A tryptophan on a strand of the target, a copper amine oxidase sequence from Paenibacillus, lay at the heart of the site addressed by this 64-residue minibinder. All structures and changes in binding described here were predicted by computation, and none was checked by experiment.

Target sequence: MKKKVLAAVCITMISGGTMLYAAPGKPDIAVYLNNVLQKQAGLSVDGETYLPAQQLVGGLQALMFWDESAKAVRVYKPNVNIALLDDQGKIFGKVRSGVSNKFSVLVQVDSLKTDISDLKIIISDPEGKTENIDAASVKDKKDSFWFKSAEFSSTFSAKGNYKIQVYLKDTTSKEWAVVSEIQISTI

Starting binder sequence: MLSFEEFEKIFKEILKALEKSKNNKIPSKEVIKFFGKSVTSPEEVRRYFRLFILAANGFFLVKN

A model of the two together, with the target as the first chain:
Amino acid sequence: MKKKVLAAVCITMISGGTMLYAAPGKPDIAVYLNNVLQKQAGLSVDGETYLPAQQLVGGLQALMFWDESAKAVRVYKPNVNIALLDDQGKIFGKVRSGVSNKFSVLVQVDSLKTDISDLKIIISDPEGKTENIDAASVKDKKDSFWFKSAEFSSTFSAKGNYKIQVYLKDTTSKEWAVVSEIQISTI
Amino acid sequence: MLSFEEFEKIFKEILKALEKSKNNKIPSKEVIKFFGKSVTSPEEVRRYFRLFILAANGFFLVKN
């Protein structure tokens, strides 16, 4: 992922001073995404608001890459749908904590506008601890496909909301990006 | 328009195709074939799939 170096250097022209050019001159703007404060601030320049692209793309679950030939950042939001399947192929969204739950993750992808090399599926517990459910190569020229993960087992010992996230790896940037997420609640 | 019962039958065929596929992945154009002439694009299939997920989460009364 290529970063634009945001050099917030503001040179205040005050006669006689030599240290004046080191101060940042642009105001920081707090950024909330879905009411969550983001660690990177935005900038206000001439009445326009600018946001850190990597942070925004991650929060919107999109793909980003630098197009060197065009000198442009490109952002694409693919359509990615996730369903959880029990051992009978039925869709579910809640699990009992403390017992063994076996399931597969079904992923439907379309509207890919970039070359994607790999897919992975991650589960996070309520405290953010992660595990890999599955990963696969998806090197196809087609912009849409269906994928079903291997069976995964969990007791969901921590009660609360778990996340299942699908990541795609862009061939150009070679970076993983989350592109879809669902939650599972324990009961 | 397909009924939820008709889509559920197709969904089972999609799952069978995934199980038989190499690497548990199939192109959407193979999925479209299960719909016959009713559906011609991956977008239409996605819309049915989204409706099916919604139904399964509490509004789909296919049981019994």

The tryptophan, Trp146, touched side chains from all three binder helices and formed backbone hydrogen bonding with the binder's Ile26. Nearby, the target offered nonpolar surface at Ala83, Leu85, Ile91 and Leu106, and charges at Asp110 and Lys148. Each mutant was made from, and compared with, the template: the best design up to that point.

In the computational screen, Leu18Gly was predicted to weaken binding greatly. Leu18, in the binder's first helix, had rested against the target's Trp146, Phe147 and Lys148, and the mutant yielded no reliable complex. Glycine probably left a cavity and may also have destabilized the helix.

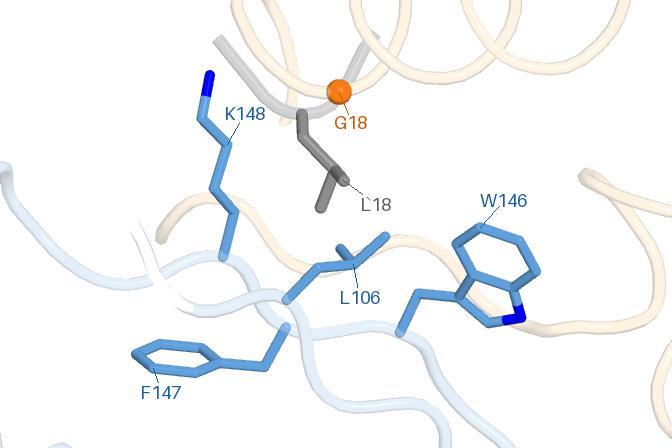
Leu18Gly beside Trp146, Phe147 and Lys148, with the old side chain in gray, the new in orange and target residues in blue. Dashes in these pictures mark polar contacts in a single prediction; the description keeps to bonds found in a majority of the models.

The effect of Arg46Leu was a large predicted loss of binding. From the third helix, Arg46 had lain against the target's Asn79 and Gln108 and formed a salt bridge with Asp110. The mutant could not be placed with confidence, presumably because leucine offered this polar patch neither charge nor hydrogen bonds.

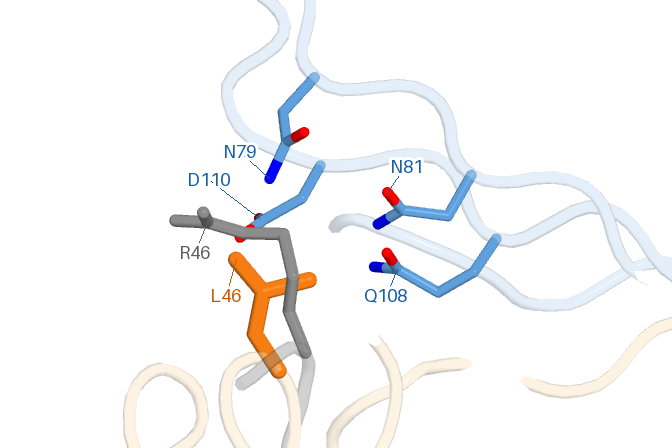
Arg46Leu with target residues Asn79, Gln108 and Asp110.

When the binder was modified by Leu18Ile, its predicted affinity held about steady. Isoleucine kept the contact with the target's Lys148 but lost those with Trp146 and Phe147. Aliphatic bulk at this position thus seemed to matter more than touching the aromatic residues. The template was retained.

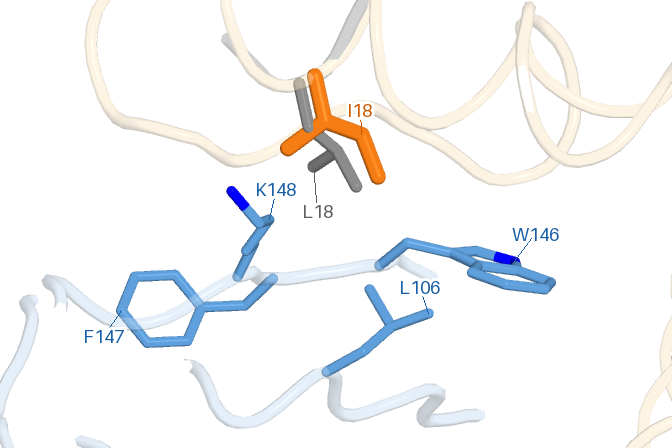
Leu18Ile with target residues Trp146, Phe147 and Lys148.

In the Arg46Gln mutant, modelled recognition of the target was poorer. Glutamine hydrogen-bonded to the target's Asn79 but gave up Gln108 and the salt bridge, while the binder's Glu43 came near the like-charged Asp110. Polarity apparently suited this patch better than leucine had, without replacing a positive charge.

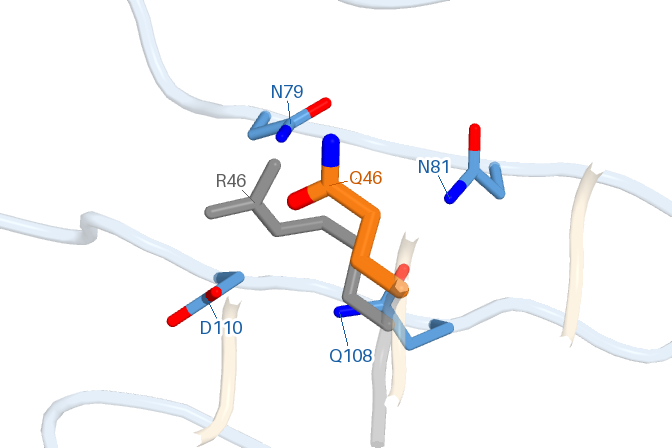
Arg46Gln with target residues Asn79, Gln108 and Asp110.

The net prediction for Ala56Met was essentially unaffected binding. Both side chains, in the third helix, touched only the target's Ile91. The longer one found no new partner, and alanine stayed.

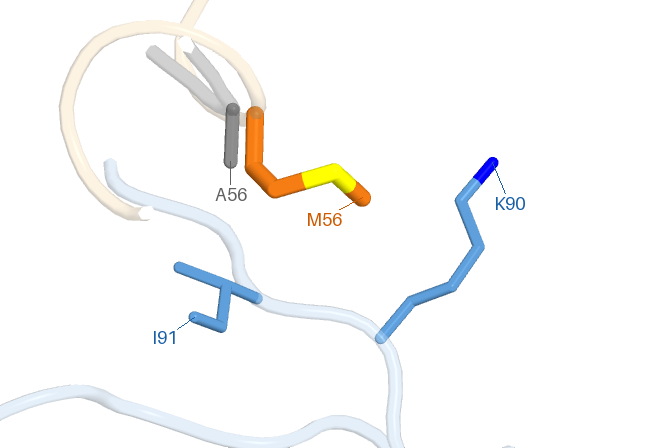
Ala56Met with target residues Lys90 and Ile91.

Grafting Leu18Tyr and Asn24Met onto the template greatly loosened its predicted grip. No dependable model remained of either the Leu18 contacts or the backbone hydrogen bonding between the binder's loop residue Asn24 and the target's Lys148. Tyrosine may have been too large for a space that accepted leucine and isoleucine, but neither substitution was tested alone.

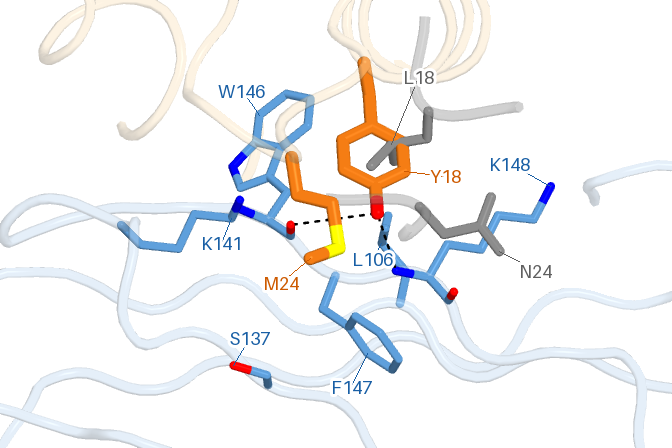
Leu18Tyr and Asn24Met near target residues Trp146, Phe147 and Lys148.

The pair Leu15Ala and Ile26Met was computed to weaken binding. Leu15, in the first helix, had touched the target's Leu85 and Gly89, whereas alanine met only Lys148. Methionine preserved the strand's backbone bonding to Trp146. Elsewhere, the binder's Glu8 gained contacts with Lys90 and Ile91, but its Arg50 lost a hydrogen bond to Asn81. The pattern suggested a shifted fit, attributable to neither substitution individually.

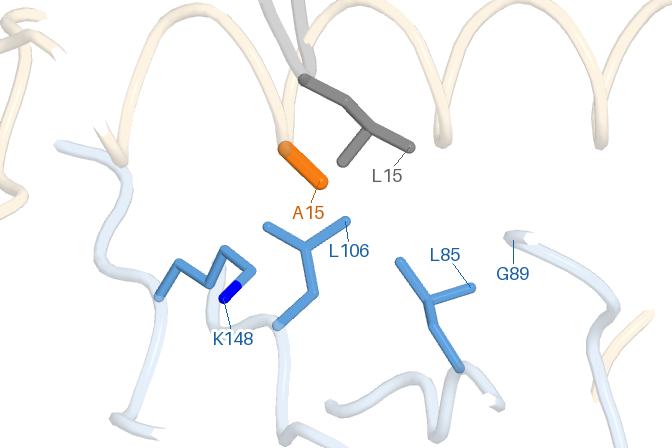
Leu15Ala with target residues Leu85, Gly89 and Lys148.

With Leu15Ile, predicted engagement fell below that of the template. Isoleucine kept the target's Leu85 and added Leu106 and Lys148 but, like alanine, lost Gly89. Leucine's shape may have fitted better, and isoleucine's branch next to the backbone is also less favorable in a helix.

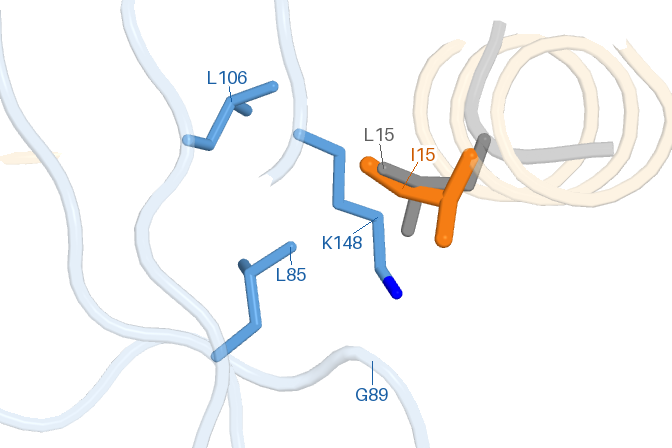
Leu15Ile with target residues Leu85, Gly89, Leu106 and Lys148.

On introduction of Ile53Phe, computed affinity fell steeply. Ile53, in the third helix, had sat against the target's small Ala83, and no credible arrangement emerged for the mutant. The space probably could not accommodate an aromatic ring.

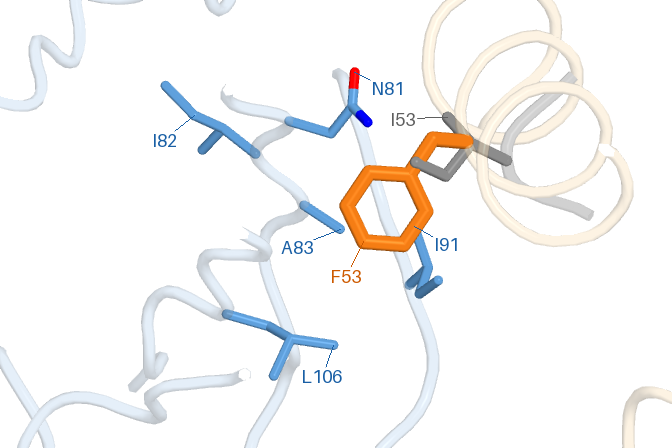
Ile53Phe with target residues Asn81, Ala83 and Ile91.

The Leu61Gly mutant was predicted to recognize the target better. Leu61, in the loop at the binder's C-terminus, had made no stable contact, whereas glycine formed backbone hydrogen bonds with the target's Gly93 and Lys94. The neighboring Val62 settled against Lys94 and Ile187, and the binder's Lys25 exchanged Phe145 for Phe147. Glycine's conformational freedom plausibly let the tail lie along the target backbone. This mutant became the template.

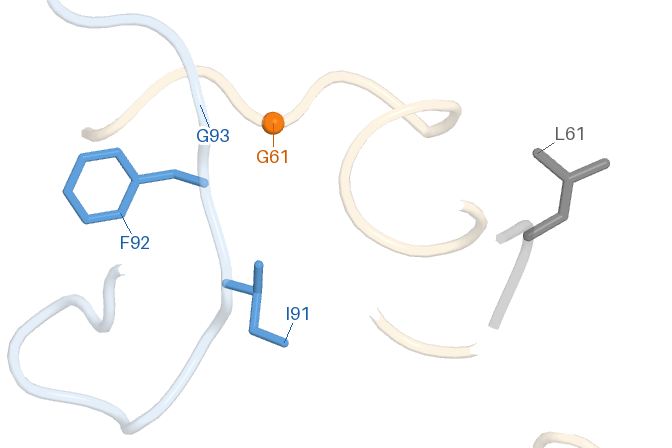
Leu61Gly near target residues Ile91, Phe92 and Gly93, with the old binder superimposed on the new pose.

For Leu15Ile on this template, the prediction was poorer binding. Isoleucine again traded the target's Gly89 for Leu106 and Lys148, and the binder's Lys63 lost touch with Asn101. The preference for leucine therefore held in both backgrounds.

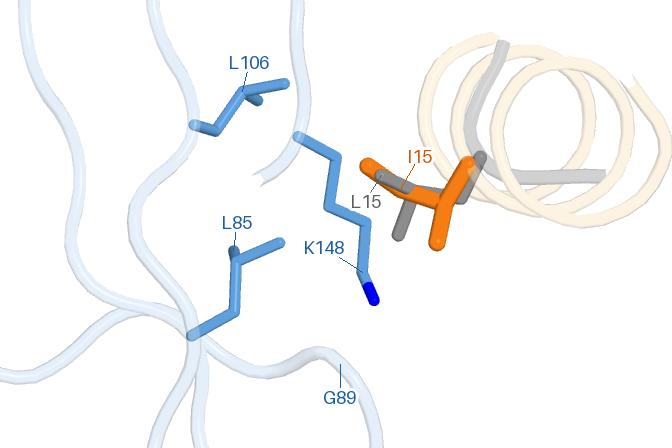
Leu15Ile with target residues Leu85, Gly89, Leu106 and Lys148.

Placing Val62Ile in the template left its modelled grip about the same. Both residues lay against the target's Lys94 and Ile187, although the binder's Lys25 lost contact with Phe147 in the mutant. The extra carbon brought no evident benefit to the tail, and valine was kept.

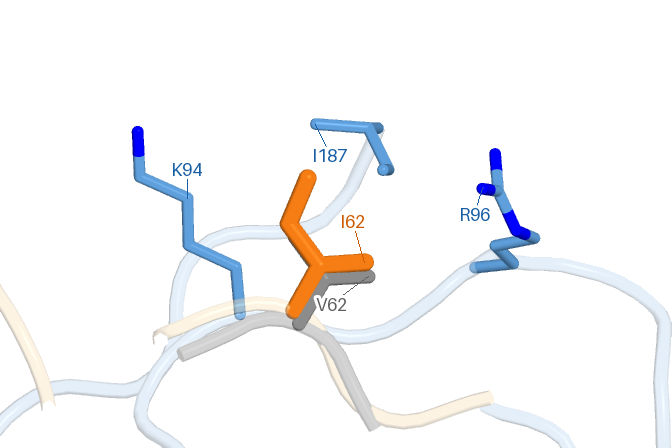
Val62Ile with target residues Lys94, Arg96 and Ile187.

In the screen, Arg50His with Asn57Ser was predicted to weaken binding. Both lay in the third helix. Histidine only grazed the target's Asn81, to which arginine had hydrogen-bonded, and serine touched Phe92 but lost asparagine's bond to the Gly93 backbone. The shorter side chains probably fell short of these partners, though their separate costs were unknown.

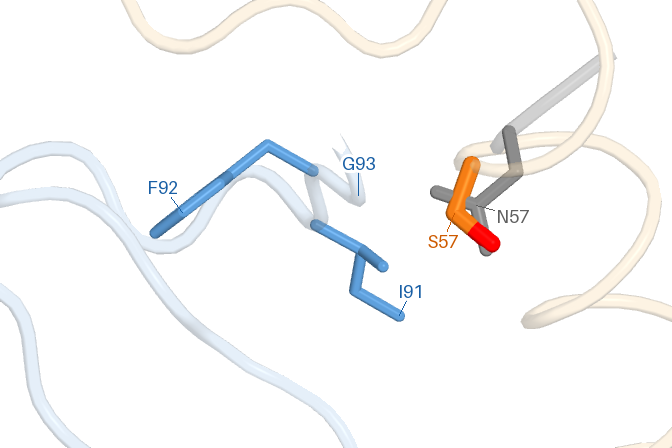
Asn57Ser with target residues Ile91, Phe92 and Gly93.

The joint effect of Asn24Asp and Lys63Gln was a severe drop in predicted engagement, and no trustworthy complex was obtained. Asn24 had bonded through its backbone to the target's Lys148. In the tail, Lys63 had lain among Asp86, Phe92, Val95, Asn101 and Lys102, hydrogen-bonding to the backbones of Lys94 and Lys102. Losing a positive charge near Asp86 may have hurt, but the new aspartate could equally have disturbed its loop.

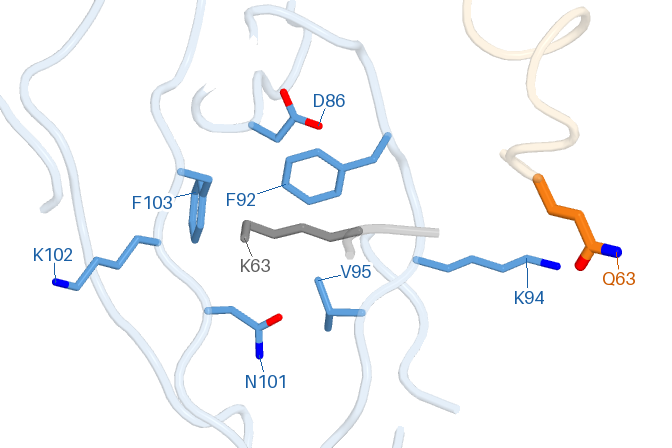
Lys63Gln near target residues Asp86, Phe92, Lys94 and Lys102, with the mutant superimposed on the earlier design's pose.

When the binder received Lys25Gln and Ser28Gly, its predicted affinity rose. In the binder's strand, glutamine kept lysine's hydrogen bond to the target's Ser137 backbone and its contacts with Lys141 and Phe147, and added a hydrogen bond to Lys141. In the second helix, glycine retained backbone bonding to Ser144 but shed serine's other interactions with Ser144 and Phe145. The binder's Leu15 also reached Leu106. Replacing a positive charge beside Lys141 with a hydrogen-bond acceptor was a plausible gain, but the substitutions were not separated. Both entered the template.

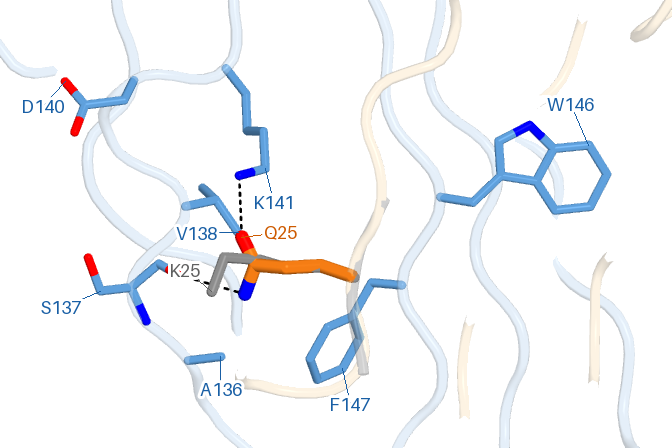
Lys25Gln with target residues Ser137, Lys141 and Phe147.

In the mutant combining Arg46Gln and Phe49Tyr, computed recognition was far poorer. Glutamine again bonded to the target's Asn79 at the expense of Gln108 and Asp110. Tyrosine, in the same helix, kept phenylalanine's contacts with Asn81, Leu106, Gln108 and Trp146 but lost Ala83, and the binder's Asn57 lost its bond to Gly93. The hydroxyl may have compounded the missing salt bridge, although Arg46Gln had been tested alone only on an earlier template.

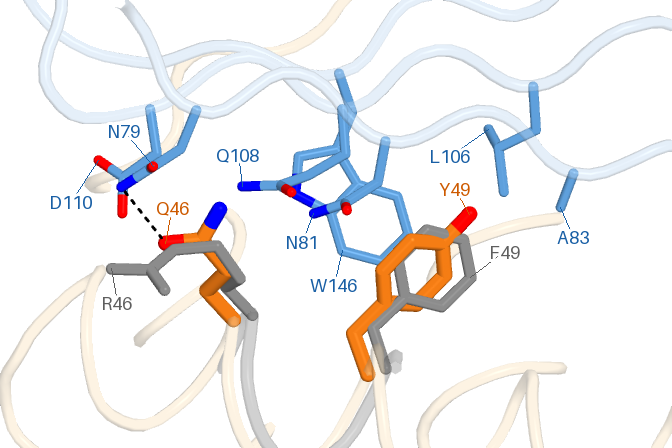
Phe49Tyr and Arg46Gln with target residues Asn79, Ala83, Asp110 and Trp146.

The best design overall carried Lys25Gln, Ser28Gly and Leu61Gly. It was predicted to bind far better than the starting binder, and its interface was modelled with confidence.

Final binder sequence: MLSFEEFEKIFKEILKALEKSKNNQIPGKEVIKFFGKSVTSPEEVRRYFRLFILAANGFFGVKN

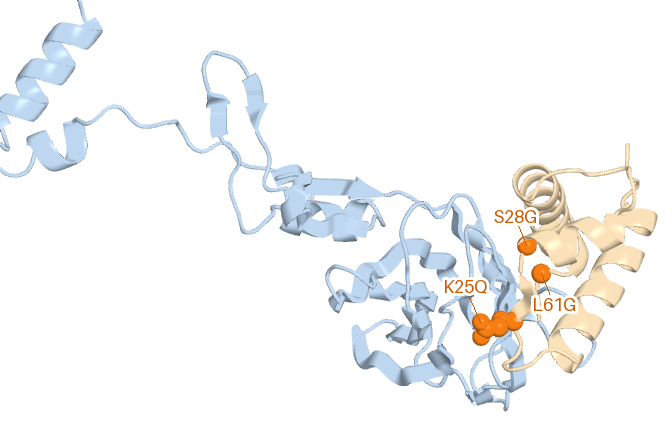
The final complex, with the target in pale blue, the binder in pale orange and side chains differing from the start as orange spheres.

For this target, the predictions favored a closely fitted nonpolar core: leucine at binder position 15 against Leu85 and Gly89, leucine or isoleucine at 18 by Lys148, phenylalanine at 49 by Trp146, and isoleucine at 53 over Ala83. At the polar rim they favored arginine at 46 opposite Asp110 and, on evidence from paired substitutions only, Arg50, Asn57 and Lys63 retained and Gln25 together with Gly28. Backbone hydrogen bonding ran from binder positions 24, 26 and 28 to the target's Lys148, Trp146 and Ser144, and glycine at 61 brought more at Gly93 and Lys94. Extra bulk at 56 or 62 offered no predicted gain. The changes to avoid were glycine at 18, isoleucine at 15, phenylalanine at 53 and a neutral side chain at 46, while tyrosine at 18 or 49 and replacement of Asn24 remained suspect.